# Designing a small binder for a Gemmataceae alanyl-tRNA synthetase

This site asks one binder surface to handle several kinds of chemistry. Greasy and aromatic side chains sit on strands whose backbone offers hydrogen-bonding partners, and beside them runs a helix carrying acidic residues. A binder has to cover the nonpolar parts without leaving polar groups buried and unpaired.

The target is an alanyl-tRNA synthetase from Gemmataceae, possibly a single domain of it: MRALIATLALVTGQFGFAEQPAKKDLPKPLPDNVIKAWKDAGATVGWMKVEASGVLSFVEKPEAGAIPAFRFLKWKDGVVGKLPAPEASFGLDLAKTEVTDAGLKELANLKNLASLALCETKVTDAAVEALQKVLPKCFIFHC

The starting design is a helical minibinder of 86 residues: SPFEFLDAEDRELFERHSPKLSSEPEKVPIEDIVKMIRIFFRRYHNFKRYAKDQGPEKAEELREIFQIVNDRLEEGGLSPLEVAAQ

Structure prediction before any mutation:
Amino acid sequence: MRALIATLALVTGQFGFAEQPAKKDLPKPLPDNVIKAWKDAGATVGWMKVEASGVLSFVEKPEAGAIPAFRFLKWKDGVVGKLPAPEASFGLDLAKTEVTDAGLKELANLKNLASLALCETKVTDAAVEALQKVLPKCFIFHC
Amino acid sequence: SPFEFLDAEDRELFERHSPKLSSEPEKVPIEDIVKMIRIFFRRYHNFKRYAKDQGPEKAEELREIFQIVNDRLEEGGLSPLEVAAQ
Repeated sequence: MRALIATLALVTGQFGFAEQPAKKDLPKPLPDNVIKAWKDAGATVGWMKVEASGVLSFVEKPEAGAIPAFRFLKWKDGVVGKLPAPEASFGLDLAKTEVTDAGLKELANLKNLASLALCETKVTDAAVEALQKVLPKCFIFHC
Repeated sequence: SPFEFLDAEDRELFERHSPKLSSEPEKVPIEDIVKMIRIFFRRYHNFKRYAKDQGPEKAEELREIFQIVNDRLEEGGLSPLEVAAQ
């Protein structure tokens, strides 16, 4: 029984990785100049992943299947809108900040924003819907 | 139906596979699982609103569908977030 299970896992793993549209790899960091600009603006640099439950989480060390990400502990109007927009897919964690519906409009030019965490903020469903129309591929996690 | 807000193509995707998702999820093609994951994540707030409006029984039914789809993706060695970002 145990030898058979190990054999099946080995075969399945080999074929699954080679032929899937998106593969689980360790993420590559964003360019240093982009990272420096966001860090200087107060962001923490890390990665975002989706937990098995569907919850979006920020982690400080790279994990397979995660994307590069920034986290702010405090929102300040006019900061993010002036930052260089990453040219690769990235995440943004604004959970537990004072970001407003108006503040979400600063994100509209972040064309490669792939995931956005907004739990424990005061943004409204209407503002999330408006942002989703501008960023149709973004996973906007608002709990 | 939790999928009524989708355009016709996306809604048909879920309707085509609805019987297999509940009984034979392994027979759903992986490329259709990838499409379903993208829809779940890109339309997350719509599904959340459906769950809130319809109550806990319907919310649980939706969660079970998501879990089946996500389990199939993970068994295929794919990352939901990377898939959704493409």

All structures and binding effects here are predicted by computation, and none is measured. Each round applies one or more mutations to the template, the best design so far, and compares the result with it.

## The binder's tail and helices 2 and 4

Q: What does Q86L do at the binder's C-terminus?

A: Predicted affinity decreases, and the mutation is dropped. The backbone of Gln86 hydrogen-bonds to target Lys137, which leucine only grazes. The binder shifts, picking up contacts with target Met1 and Val11 while its Phe41 leaves target Val50 and Phe139. That wider rearrangement may matter more than the lost bond.

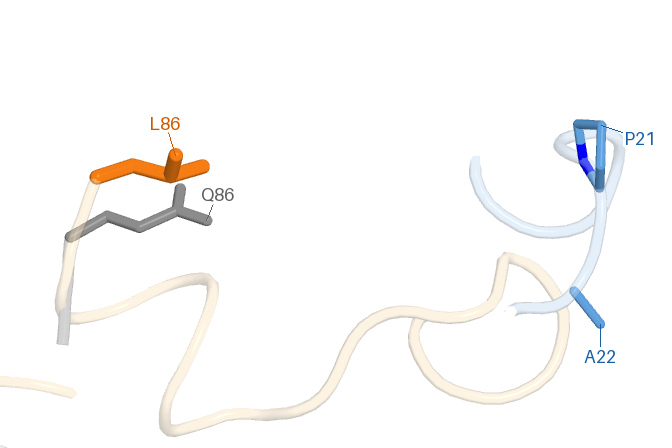
Q86L is shown with the old side chain gray, the new one orange, and target residues Pro21 and Ala22 blue. Throughout, dashed lines are the polar contacts of just the one model drawn; only those that persist from model to model count as bonds in the text.

Q: How does Y44P, in helix 2, fare?

A: Predicted affinity decreases sharply, so the template stays. Tyr44 lies against target Phe139 and Phe141, whereas proline meets target Val128 and Gln132 in a shifted pose. Binder Lys48 also loses its hydrogen bond to the backbone of target His142. Proline lacks the backbone NH that a helix relies on, so it probably distorts this stretch.

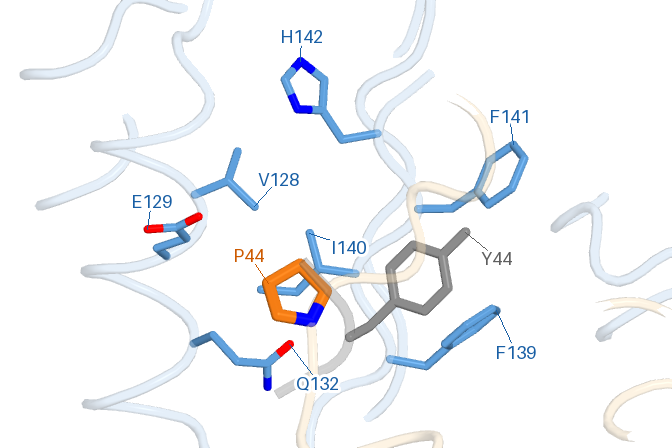
Y44P is shown with target Val128, Glu129, Gln132 and Phe139 through His142.

Q: What follows from A84E in helix 4?

A: The result is a large decrease in predicted affinity, and alanine is kept. Ala84 only brushes target Lys137. Glutamate might seem a natural partner for lysine, but no reliable bound arrangement emerges. The larger, charged side chain may not fit, though the contacts cannot establish that.

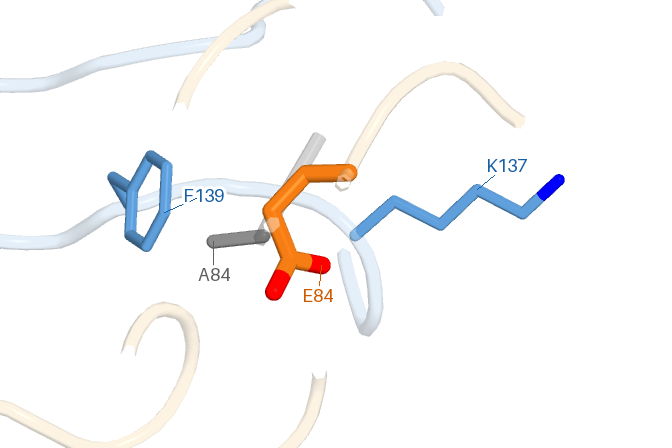
A84E is shown with target Lys137 and Phe139.

## The binding face of helix 2

Q: What happens when Y44V, H45Y, K48Y and G77E come together?

A: Predicted affinity decreases steeply, and none is adopted. In the template, Tyr44 covers target Phe139 and Phe141, His45 hydrogen-bonds to target Glu129, and Lys48 bonds to the backbone of target His142. Gly77, in a binder loop, skims target Lys24. The variant cannot be placed confidently on the target, and no single mutation can be blamed.

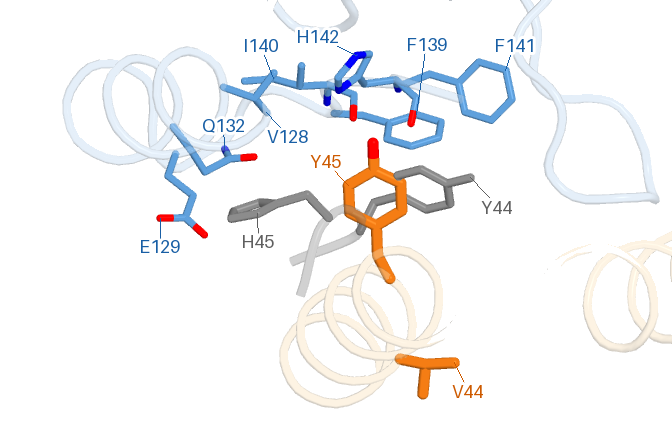
H45Y and Y44V are laid onto the earlier pose, with target Val128, Glu129, Gln132 and Phe139 through His142.

Q: What is the effect of F41A?

A: It brings a large decrease in predicted affinity, and the template stands. Binder Phe41 rests on target Val50 and Phe139. With alanine there is no dependable pose, suggesting that a methyl group is too small to cover this nonpolar patch.

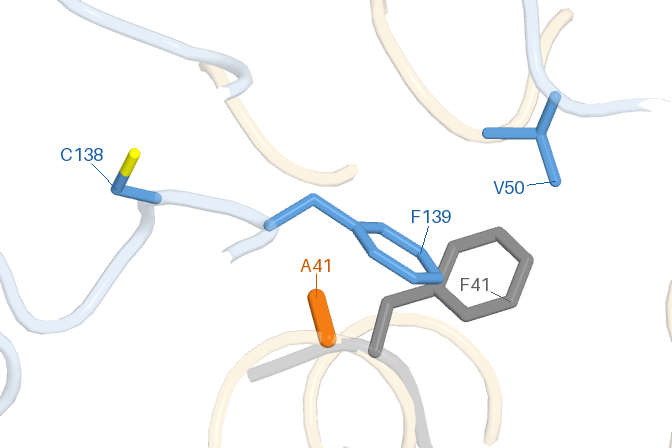
F41A is shown with target Val50, Cys138 and Phe139.

Q: And F41W, at the same position?

A: Predicted affinity again decreases sharply, so phenylalanine remains. Tryptophan is also aromatic, yet the contacts with target Val50 and Phe139 give way to an uncertain pose. Since smaller and larger replacements both fare poorly, the position appears to need a particular size and shape.

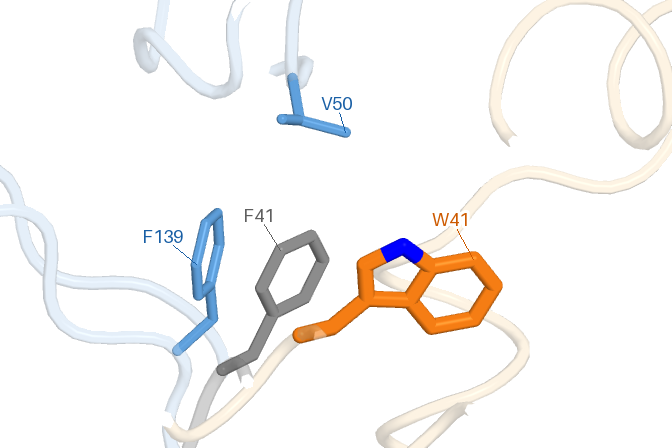
F41W is shown with target Val50 and Phe139.

## The rim of the interface

Q: What does Q67R do in helix 3?

A: Predicted affinity increases, and Q67R enters the template. Gln67 just reaches target Ala52, and arginine makes no persistent target contact here. Elsewhere, binder Lys48 gains a salt bridge to target Asp125. The benefit may be indirect, as the contacts at position 67 do not explain it.

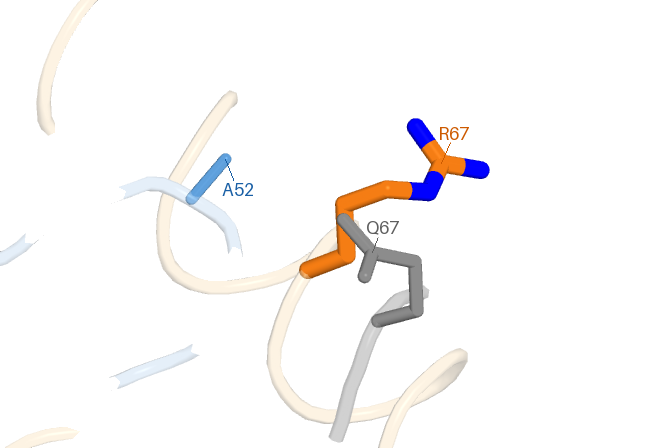
Q67R is shown with target Ala52.

Q: How does K52R, in helix 2, compare?

A: Predicted affinity is essentially unchanged, and lysine stays. Lys52 has no lasting contact with the target, while arginine forms a salt bridge to target Asp125. An exposed ion pair competes with water, which may be why it adds so little.

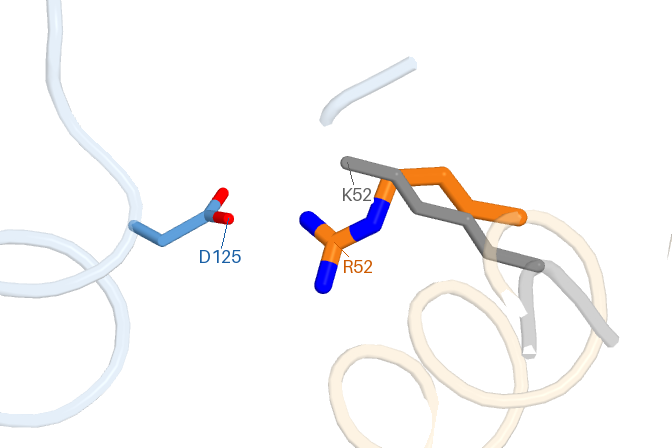
K52R is shown with target Asp125.

## Helix 2 and the binder's C-terminal stretch

Q: What comes of combining F41W, G77E, L78F and Q86L?

A: A large decrease in predicted affinity rules out the set. No credible pose remains to preserve the packing of binder Phe41, the bond from binder Gln86 to target Lys137, or the light touches of loop residues Gly77 and Leu78 near target Lys23. F41W and Q86L were each unfavorable alone, so little can be learned about the loop mutations.

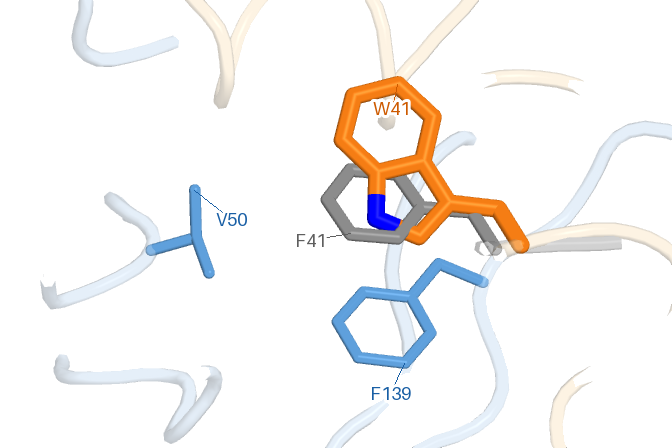
F41W is laid onto the earlier pose, with target Val50 and Phe139.

Q: What about R42E, Y44Q, E75L and G77S?

A: Predicted affinity decreases greatly, leaving the template as it is. Binder Gln44 keeps contact with target Phe139 and adds hydrogen bonds to target Gln132 and the backbone of Cys138 and Ile140. However, Glu42 gives up arginine's contact with target Lys137, while Leu75 and Ser77 offer little contact.

The pose moves, parting binder Phe41 from target Val50, Lys48 from the backbone of target His142, and Arg49 from target Glu129. New hydrogen bonds do not guarantee a gain, and the cause of the loss is not isolated.

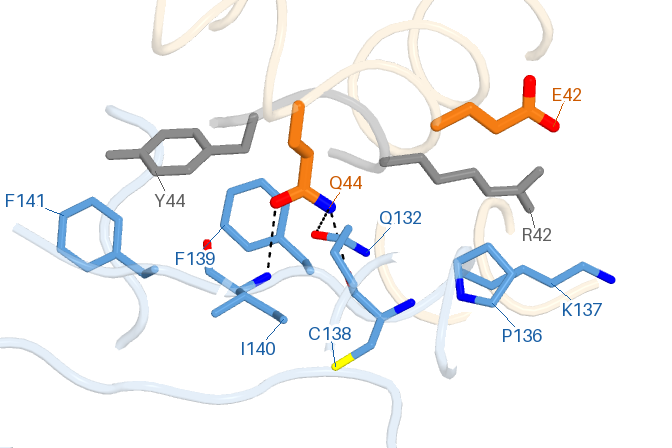
Y44Q and R42E are shown with target Gln132 and Pro136 through Phe141.

Q: How do R43H, Y44S, K48Q and L81F fare together?

A: Predicted affinity increases, and all four join the template. Binder Ser44 gives up tyrosine's contact with target Phe141 but still meets Phe139, and it hydrogen-bonds to target Gln132 and the backbone of Ile140. Binder Gln48 trades lysine's salt bridge with target Asp125 for a bond to that same Ile140 backbone, keeps the bond to His142 and lies against Phe141.

In helix 4, Phe81 retains target Lys49, Val50 and Ile67, exchanging Met48 and Leu56 for Ala114 and Ser115. Binder His43 grazes target Gln132, where arginine had no stable contact. As the pose shifts, the backbones of binder Phe41 and His45 also bond to Gln132, although Phe41 leaves target Val50 and Gln86 releases target Lys137. Compact polar side chains plausibly let helix 2 pair with the target's strand, but the credit belongs to the set.

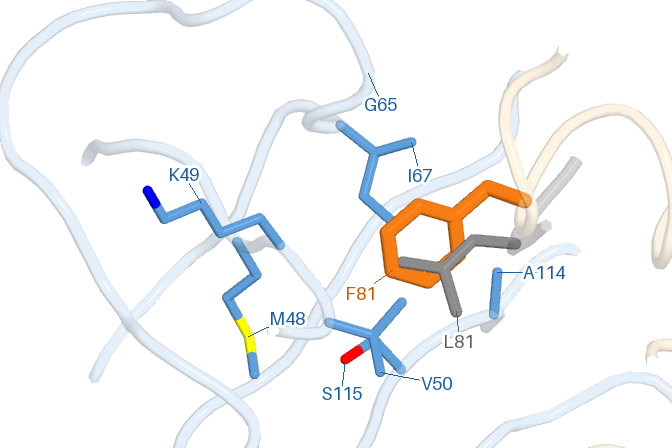
L81F is shown with target Met48, Lys49, Val50, Gly65, Ile67, Ala114 and Ser115.

## Helix 2 beside the target's helix

Q: What does H45L do?

A: Predicted affinity decreases sharply, and histidine is retained. His45 contacts target Asp125, Val128, Glu129 and His142. Leucine keeps Val128 and Glu129 and reaches Ile140, but the backbone bonds from binder positions 41, 44 and 45 to target Gln132 all disappear. Histidine's polar ring probably suits these acidic surroundings better and helps seat the helix.

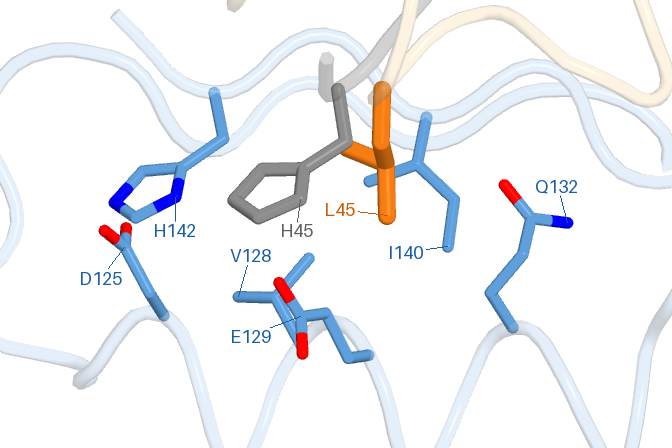
H45L is shown with target Asp125, Val128, Glu129, Gln132, Ile140 and His142.

Q: What is the outcome of R42H?

A: There is a decrease in predicted affinity, so arginine stays. Both side chains lean on target Pro136, and the backbone of His42 even adds a hydrogen bond to target Gln132. The contacts do not account for the loss.

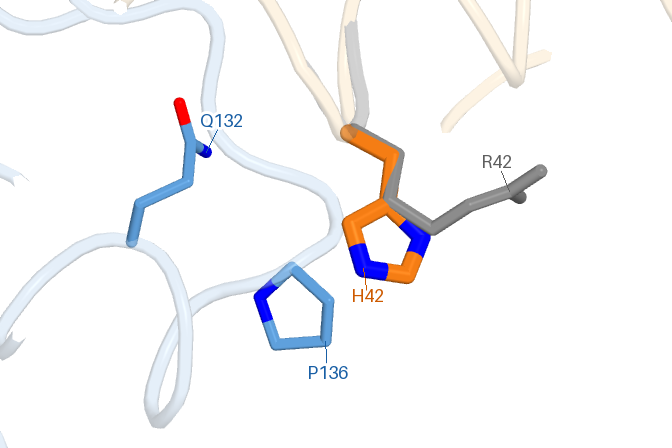
R42H is shown with target Gln132 and Pro136.

## Along helices 4 and 3

Q: How does A85W, in helix 4, turn out?

A: Predicted affinity decreases by a wide margin, and the mutation is discarded. The backbone of Ala85 hydrogen-bonds to target Lys137, but tryptophan holds no consistent target contact. The binder moves, and its Phe66 loses target Phe139. The bulky ring is probably incompatible with the template's fit.

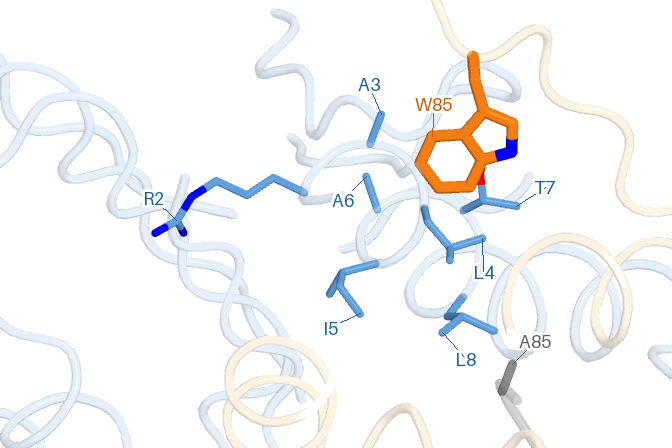
A85W is shown with the old binder laid onto the new pose, beside target Arg2 through Leu8.

Q: What does E74Y do in helix 3?

A: Predicted affinity holds about level, and the template is unchanged. Glu74 skims target Lys24, while tyrosine skims target Ala64, and binder Arg63 gains contact with target Ser53. Position 74 seems too peripheral for either side chain to matter much.

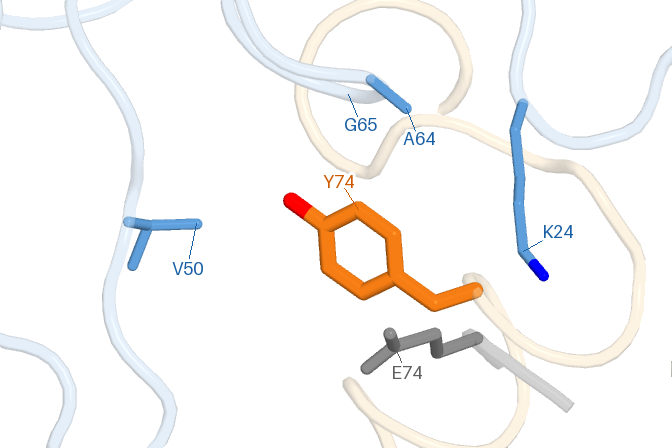
E74Y is shown with target Lys24, Val50, Ala64 and Gly65.

Q: What follows from N70H, in the same helix?

A: Predicted affinity increases, and the template takes N70H. Asn70 makes only glancing contact with target Glu51 and Ala52. Histidine settles against both and against Val50, and it hydrogen-bonds to the Val50 backbone. A ring that can both pack and bond seems to suit this strand, even though binder Arg42 loses contact with target Pro136.

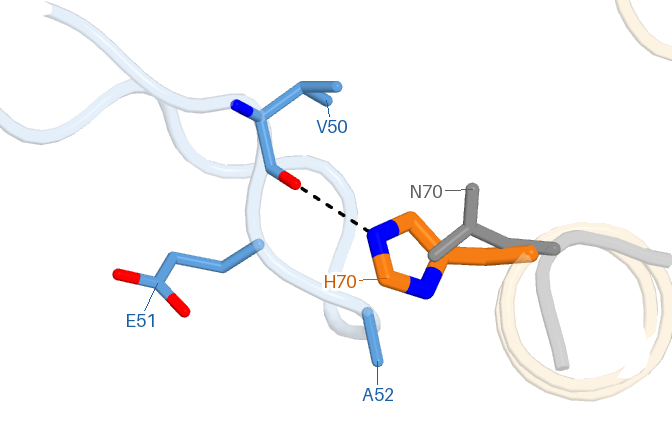
N70H is shown with target Val50, Glu51 and Ala52.

## What the target asks of a binder

The best design carries R43H, Y44S, K48Q, Q67R, N70H and L81F. Its predicted affinity is far above that of the start, and its interface is modelled with confidence.

Its sequence is: SPFEFLDAEDRELFERHSPKLSSEPEKVPIEDIVKMIRIFFRHSHNFQRYAKDQGPEKAEELREIFRIVHDRLEEGGLSPFEVAAQ

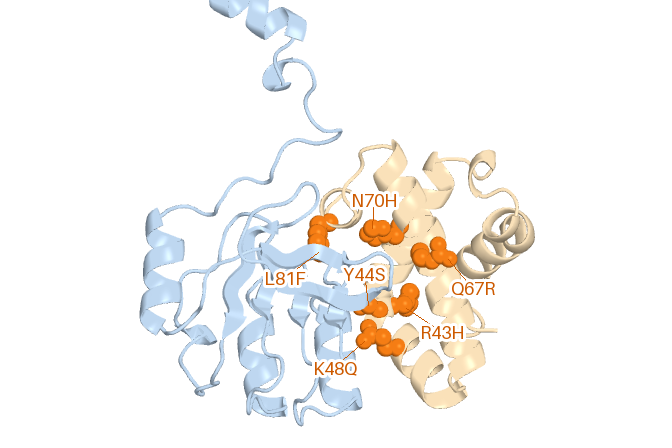
The final complex shows the target pale blue, the binder pale orange, and side chains that differ from the start as orange spheres.

The predictions favor aromatic packing supported by hydrogen bonds to the target's backbone. In helix 2, they favor phenylalanine at 41 against target Phe139 and histidine at 45 beside target Asp125, Val128 and Glu129. Neutral polar Ser44 and Gln48 between them engage target Gln132 and the backbone of Ile140 and His142, although they were only tried as part of a set.

Around target Val50, the favored design places Phe66, a hydrogen-bonding His70, and Phe81, which came with that same set. Arginine is preferred at binder positions 42 and 67 for reasons the contacts leave unclear, and small alanines are preferred at 84 and 85.

The predictions argue against shrinking or enlarging Phe41, and against proline at 44, leucine at 45 or 86, glutamate at 84 and tryptophan at 85. An extra salt bridge from position 52 or an aromatic ring at 74 offers no clear gain in predicted affinity.